# Side-chain requirements for a minibinder against an ATP synthase epsilon chain

The site studied here, on the ATP synthase epsilon chain from unclassified Candidatus Peregrinibacteria, poses a problem of mixed chemistry. Formed mostly by β-strands, it sets nonpolar side chains among polar and charged ones, and a binder must cover the former without leaving the latter buried and unpartnered.

Target sequence: MAFKFQITTPEKIVHTSMADSVTVPTADGEITILSNHMPLISAVKIGVLHVKHGKEEIYMAVDGGILKMDKGGLMILANSAERADDLIEEQVRKAQEDAKKAMEEKRTGTVEFTQAFAALERETMKLRAIRRSRSARGGSMSTNIGE

Starting design, a 65-residue minibinder: MDREGKEAVKRIMQAFKRFMEANPGWVEEELETFADAAVHLFSAIGYDPEEVREEVDKEAEKIIN

Modelled complex:
């Protein structure tokens, strides 16, 4: 049975759909929410969000937020959220490398180091979302040439 | 509450406002519940609960008005 799902950032509504399941990185660990899940409010941690509806699967990199599940559906309010399909891997790898270099140039315990570490973590999660999205397709892009 | 904490509260409450605007029938009683959840979650990471409540309530009033 499907339920209503929306993920929203301060800047925009990132995604709205029906969902059969949503797997969310939370403060209490990674959880999978189904249509009859009990009411829940939890903190969303940095990580990869997975939405499944029928044959469609969507992976997103999310960074911080609050989720709420009830009879109306699942609401996720995130500091940032980006669909794997909207990301350009080369740009994310460049950003990850830049964040790593910035972190290595900063002194541990400074604000600048903490900011660089957070950026590295965000770009790393984006790459993970991209890779999980590709794996879910089962390498079909490489075998479906000419379709 | 420091500037970064105030900004984080502002950002999450703005996201909630955007959600409410897109879902007018779904969230009628949700503001108080969400505000309480936000206070709890920010307090758990170390902010003073009274200062968080004040900032959350300020942002929540912008949503109502």
């Amino acid at each position: 049975m499907a339920f209503k799902f929306q993920i929203t950032t301060p800047e925009k509504i990132v995604h709205t759909s029906m969902a059969d399941s949503v797997t969310v990185p939370t403060a209490d660990g990674e959880i999978t929410i189904l249509s009859n899940h009990m009411p829940l409010i939890s903190a969303v941690k940095i990580g990869v969000l997975h939405v499944k509806h029928g044959k469609e699967e969507i992976y997103m990199a999310v960074d911080g937020g609050i989720l709420k599940m009830d009879k109306g559906g699942l609401m996720i309010l995130a500091n940032s959220a980006e669909r794997a399909d909207d990301l350009i891997e080369e740009q994310v790898r460049k950003a990850q490398e830049d964040a790593k270099k910035a972190m290595e140039e900063k002194r541990t315990g400074t604000v600048e180091f903490t900011q660089a570490f957070a950026a590295l973590e965000r770009e790393t999660m984006k790459l993970r979302a991209i890779r999980r999205s590709r794996s879910a397709r089962g390498g079909s892009m490489s075998t479906n040439i000419g379709e | 509450m420091d500037r970064e904490g105030k900004e984080a509260v502002k950002r999450i409450m703005q996201a909630f406002k955007r959600f409410m605007e897109a879902n007018p029938g779904w969230v009628e009683e949700e503001l108080e519940t969400f505000a309480d959840a936000a206070v709890h979650l920010f307090s758990a990471i170390g902010y003073d609960p009274e200062e968080v409540r004040e900032e959350v309530d300020k942002e929540a009033e912008k949503i109502i008005n």

All structures and effects on binding are computational predictions, not measurements. Each variant carries one edit to the binder and is compared with the running best, initially the starting design.

## 1. R11K

If R11K is applied, predicted binding falls sharply. In the binder's first helix, R11 rests on target P10, forms a salt bridge with E11 and hydrogen-bonds to N79, including its backbone. The lysine variant has no reliable pose. Charge alone seems insufficient, probably because an amine cannot reproduce the guanidinium group's spread of hydrogen bonds.

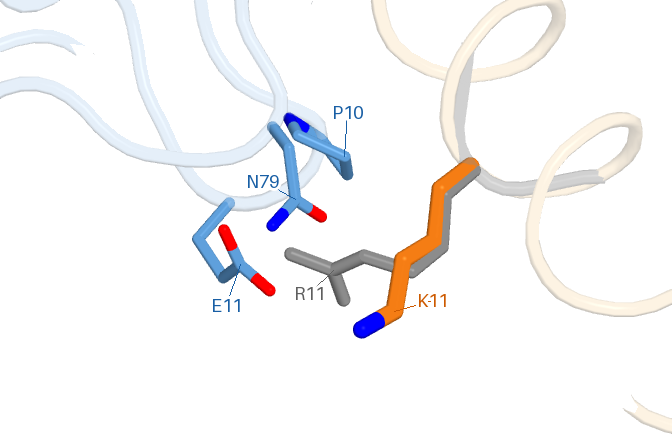
R11K near target P10, E11 and N79, overlaid on the earlier design's pose, with the old side chain gray, the new one orange and target residues blue. The close-ups each come from a single predicted structure, whose polar contacts are dashed; a bond that most other predictions lack is treated as absent in the text.

## 2. I12L

Against the running best, I12L is predicted to be equivalent. Binder I12, also in the first helix, lies against target G65, I66 and L77, and leucine keeps the latter two. Its matching size and nonpolar character presumably suffice, but isoleucine stays.

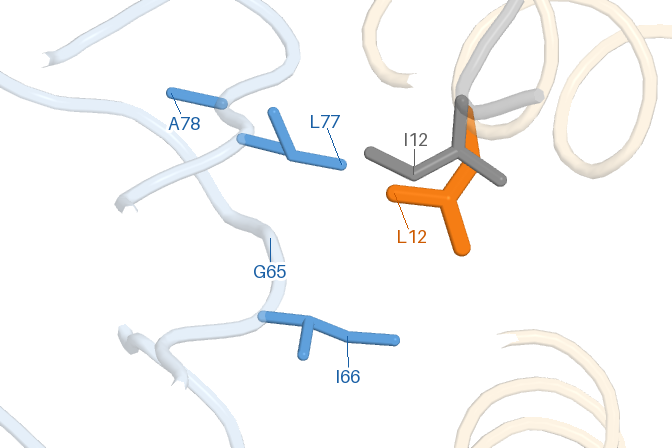
I12L beside target G65, I66, L77 and A78.

## 3. R18V

R18V improves predicted binding and is carried forward. From the first helix, arginine stretches across target T8 and P10 through I13, hydrogen-bonding to the backbone of P10 and E11. Valine touches only T8 and K12. Despite the lost bonds, a compact, uncharged group may be cheaper to bury than a flexible cation beside a target lysine.

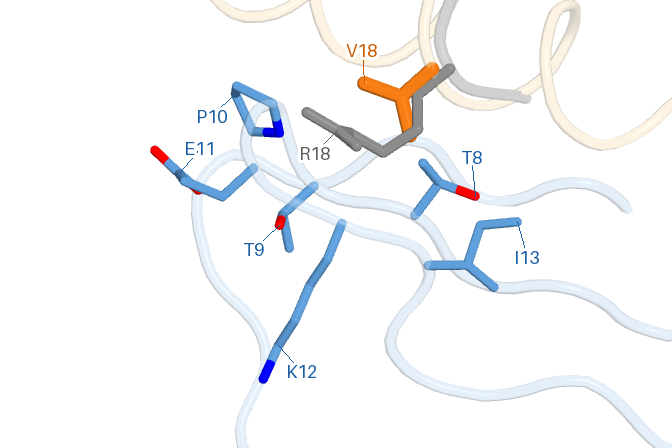
R18V beside the target stretch from T8 to I13.

## 4. R11H

In the model, R11H appears to compromise binding severely. No dependable pose emerges to replace arginine's contacts with target P10, E11 and N79. Histidine, shorter and mostly neutral, probably supplies neither the reach nor the charge.

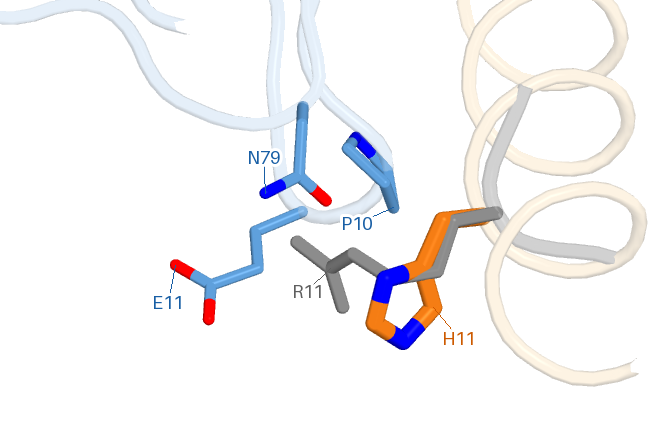
R11H near target P10, E11 and N79.

## 5. I12P

The predicted outcome of I12P is a large loss of binding. Proline retains target I66 but gives up G65. It also lacks a backbone amide hydrogen, so it may distort the first helix next to the binder's R11.

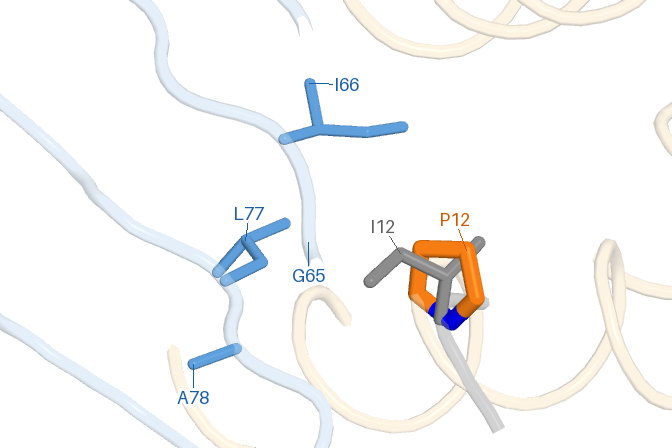
I12P beside target G65, I66, L77 and A78.

## 6. A37E

If A37E is applied, predicted binding goes up, and this variant becomes the running best. Alanine, in the binder's second helix, touches only target I41. Glutamate keeps that contact and reaches target K68, forming a salt bridge that plausibly explains the gain. Elsewhere, the backbone of binder A15 gains a hydrogen bond to target T8, and binder L41 meets target I41.

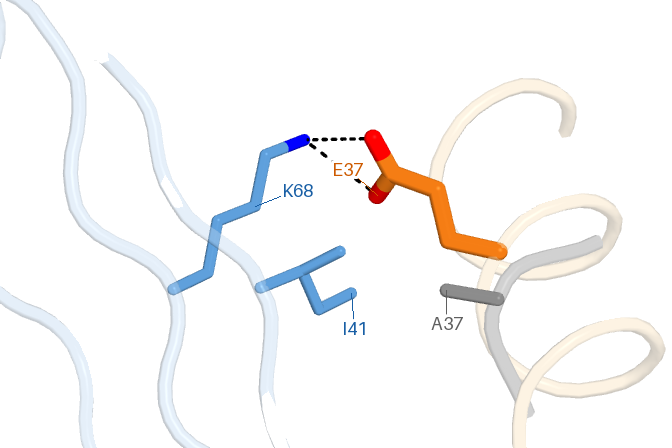
A37E beside target I41 and K68.

## 7. F34Y

Relative to the running best, F34Y is predicted to be much weaker. Both rings reach from the second helix to target I66, M75 and L77, but the added hydroxyl may be costly in such nonpolar surroundings. Other contacts disappear: binder I12 with target L77, and the hydrogen bonds from binder A15 and N23 to target T8 and K4, respectively.

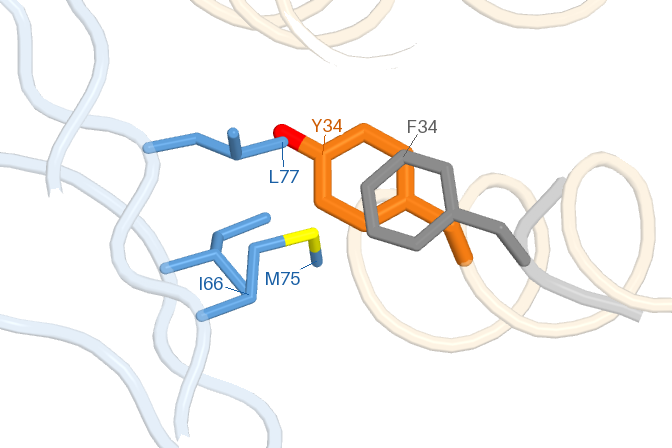
F34Y beside target I66, M75 and L77.

## 8. I12H

I12H greatly weakens predicted binding. Of isoleucine's three target partners, histidine keeps only I66, suggesting that a polar ring fits this patch poorly. Binder A15 also loses its bond to target T8, and binder L41 parts from target I41 and S42.

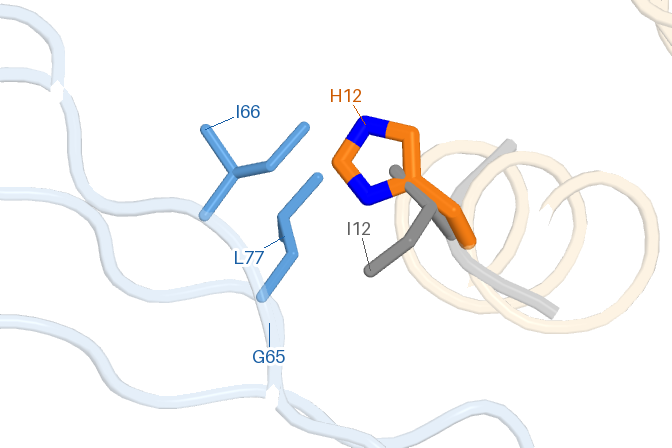
I12H beside target G65, I66 and L77.

## 9. E37D

Computationally, E37D appears to be neutral. The shorter aspartate no longer packs against target K68, yet preserves the salt bridge and the contact with target I41. Charge therefore seems to matter more than length. Glutamate is retained.

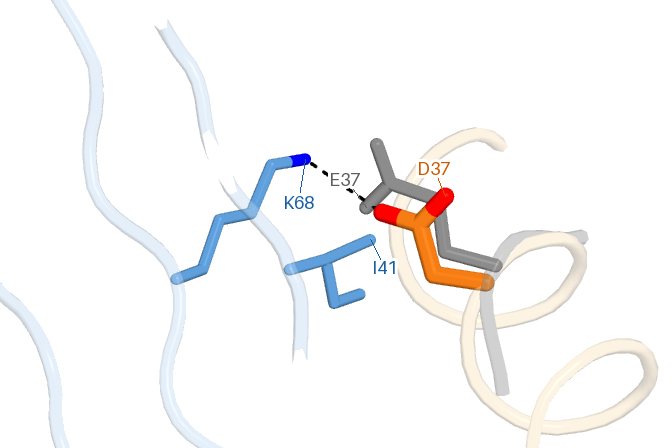
E37D beside target I41 and K68.

## 10. I12M

The expected outcome of I12M is a steep loss of binding. Methionine keeps target G65 and I66 but misses L77, which both isoleucine and leucine can reach. Binder F19 picks up L77, while the bond from binder A15 to target T8 and the packing of binder E37 on target K68 lapse. Beyond hydrophobicity, this position seems to need a branched shape.

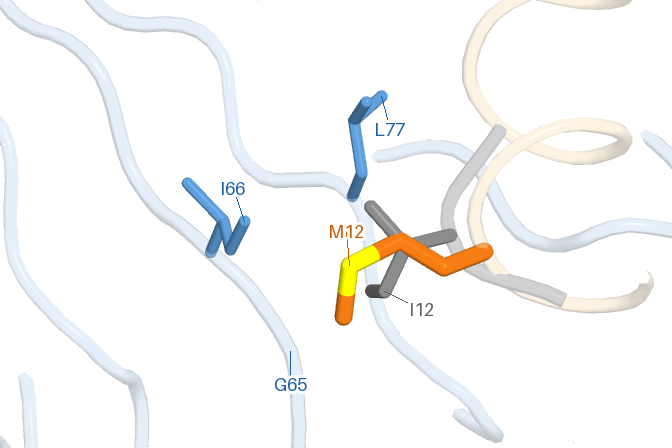
I12M beside target G65, I66 and L77.

## 11. N23T

If N23T is applied, predicted binding goes down. From the loop following the binder's first helix, asparagine hydrogen-bonds to target K4 and Q6. Threonine makes no persistent contact, probably because its hydroxyl lies too near its own backbone. The bond between binder A15 and target T8 is also lost.

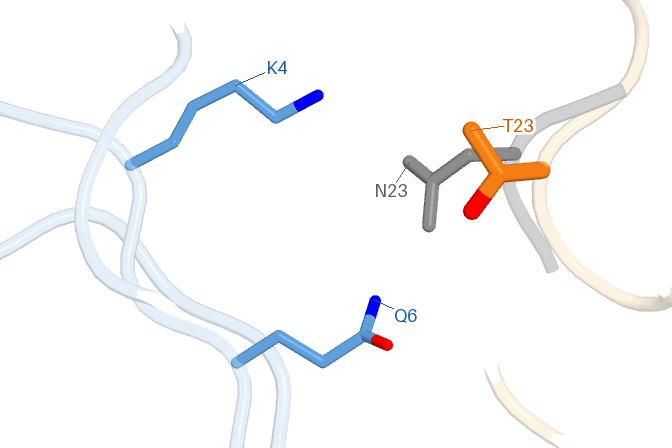
N23T near target K4 and Q6.

## 12. E37R

Compared with the running best, E37R is predicted to be far weaker. The variant yields no trustworthy pose. Repulsion is a likely cause, since a bulky cation replaces the acid that pairs with target K68.

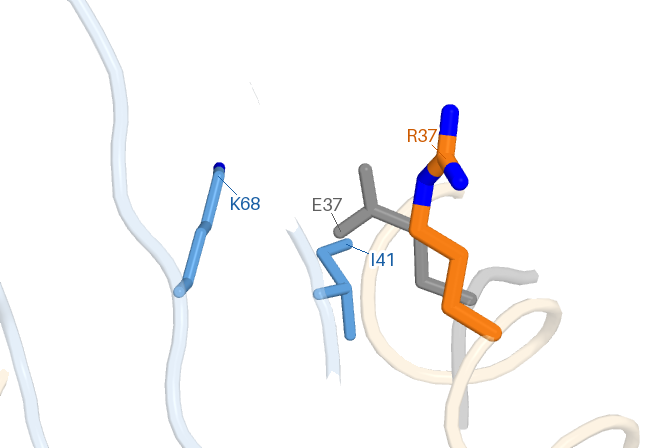
E37R near target I41 and K68.

## 13. F16M

F16M strengthens predicted binding and joins the running best. Both side chains extend from the first helix to target M75 and L77, so the direct contacts do not explain the gain. Flexible methionine may let neighbouring groups settle while keeping the patch nonpolar: binder F19, W26 and F34 gain contacts with target T8, M75 and I41, respectively.

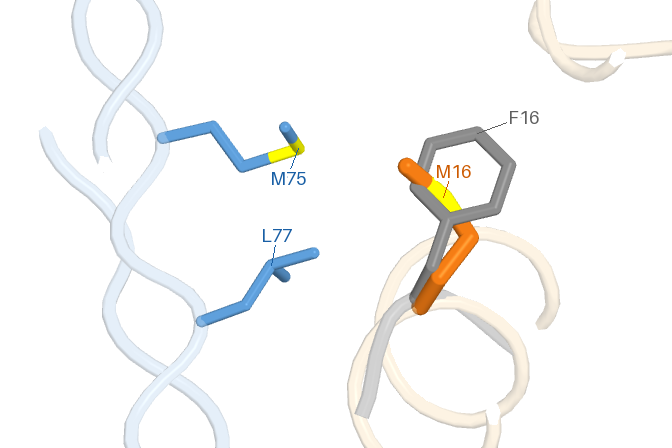
F16M beside target M75 and L77.

## 14. I45V

In the model, I45V appears to leave binding unchanged. Neither residue at this second-helix position touches the target consistently, so removing one carbon presumably matters little. The edit is not kept.

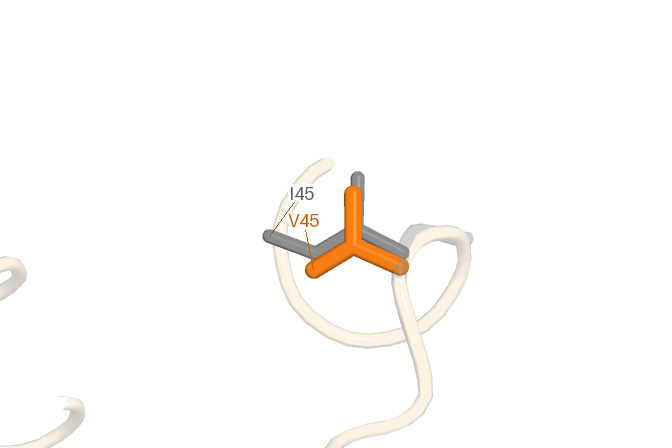
I45V, with no target residue near enough to be drawn.

## 15. L41Y

The computed outcome of L41Y is a major loss of binding. Leucine, in the second helix, sits on target I41, S42 and I66, whereas tyrosine meets A43 and I66. The larger ring may displace the binder, since its V18 and F34 lose target I13 and I41, respectively, and its A15 loses the bond to target T8.

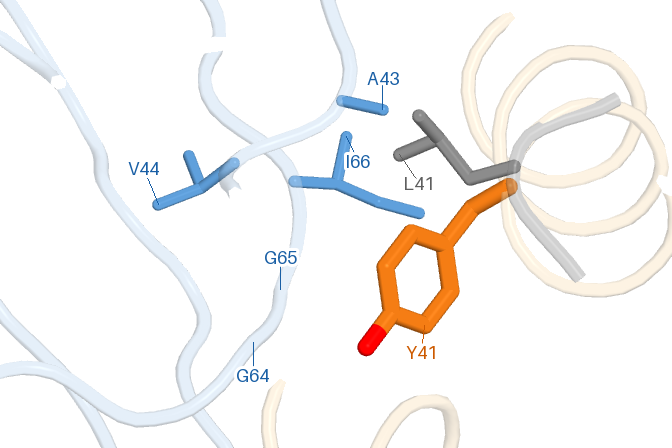
L41Y beside target A43, V44, G64, G65 and I66, with the old binder overlaid on the new pose.

## 16. L41M

If L41M is applied, predicted binding drops steeply. Like tyrosine, methionine abandons target I41 and S42, here touching A43, G65 and I66. Binder I12 trades target I66 for A78, binder E37 gains target I66, and binder A15 loses both target L77 and its bond to T8. The longer chain seems to shift an interface better suited to compact leucine.

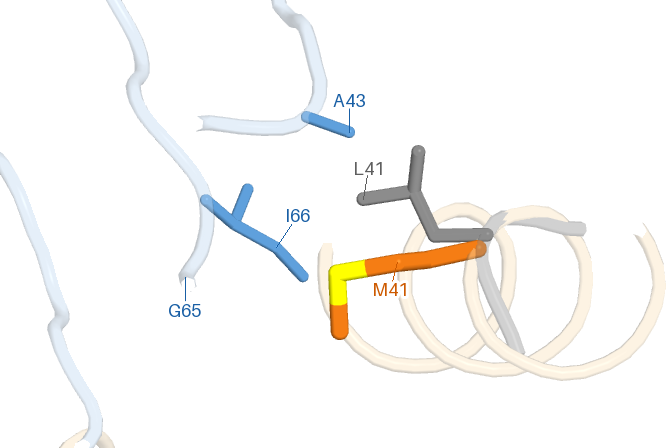
L41M beside target A43, G65 and I66, with the old binder overlaid on the new pose.

## 17. M16N

Set against the running best, M16N is predicted to be much weaker. Asparagine keeps target L77 but loses M75, and its short, polar side chain probably covers this nonpolar surface poorly. Binder W26 and L41 gain target G72 and A43, respectively, but binder V18 leaves target I13, and binder F34 and L41 both leave target I41.

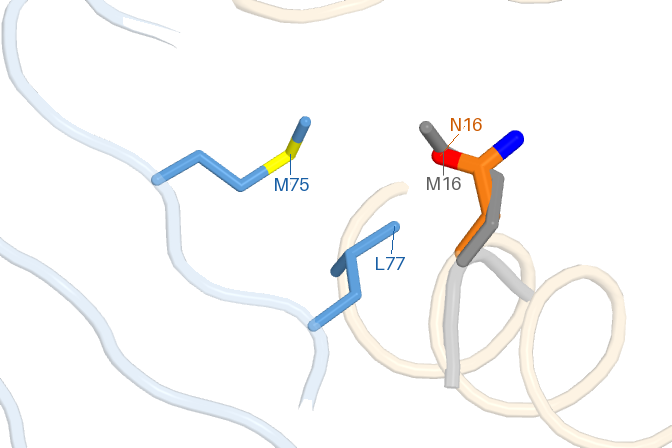
M16N beside target M75 and L77.

## 18. V18Q

V18Q severely weakens predicted binding. Valine by now rests on target T8, K12 and I13, whereas the glutamine variant cannot be placed with confidence. Length alone is no explanation, because the longer arginine docks in the starting design. Glutamine may offer neither valine's compact packing nor arginine's bonds to the target backbone.

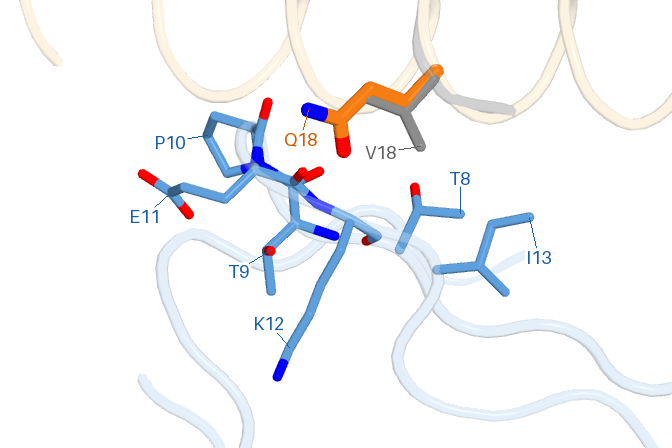
V18Q near the target stretch from T8 to I13, overlaid on the earlier design's pose.

## The best design and what the site requires

The best design overall is F16M+R18V+A37E. Its interface is modelled with confidence, and it is predicted to bind far better than the starting design.

Final sequence: MDREGKEAVKRIMQAMKVFMEANPGWVEEELETFADEAVHLFSAIGYDPEEVREEVDKEAEKIIN

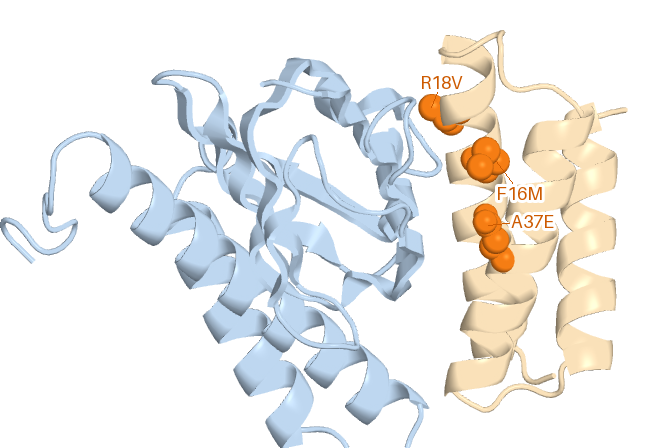
The final complex, with the target pale blue, the binder pale orange and the side chains that differ from the start as orange spheres.

The predictions favor a closely fitted nonpolar centre over target I66, M75 and L77. In the binder, this means isoleucine or leucine at 12, methionine ahead of phenylalanine at 16, phenylalanine at 34 and leucine at 41. Binder A15 and F19 also cover this centre, although neither is varied here. Toward target T8, K12 and I13, a compact valine is preferred at binder position 18, while position 45 lies outside the interface.

Around that centre, the predictions favor specific polar partners: binder R11 for target E11 and N79, binder N23 for target K4 and Q6, and either acid at binder position 37 for target K68. They disfavor polar groups at binder positions 12, 16 and 34, proline or methionine at 12, longer side chains at 41, glutamine at 18, threonine at 23, a positive charge at 37, and lysine or histidine in place of R11.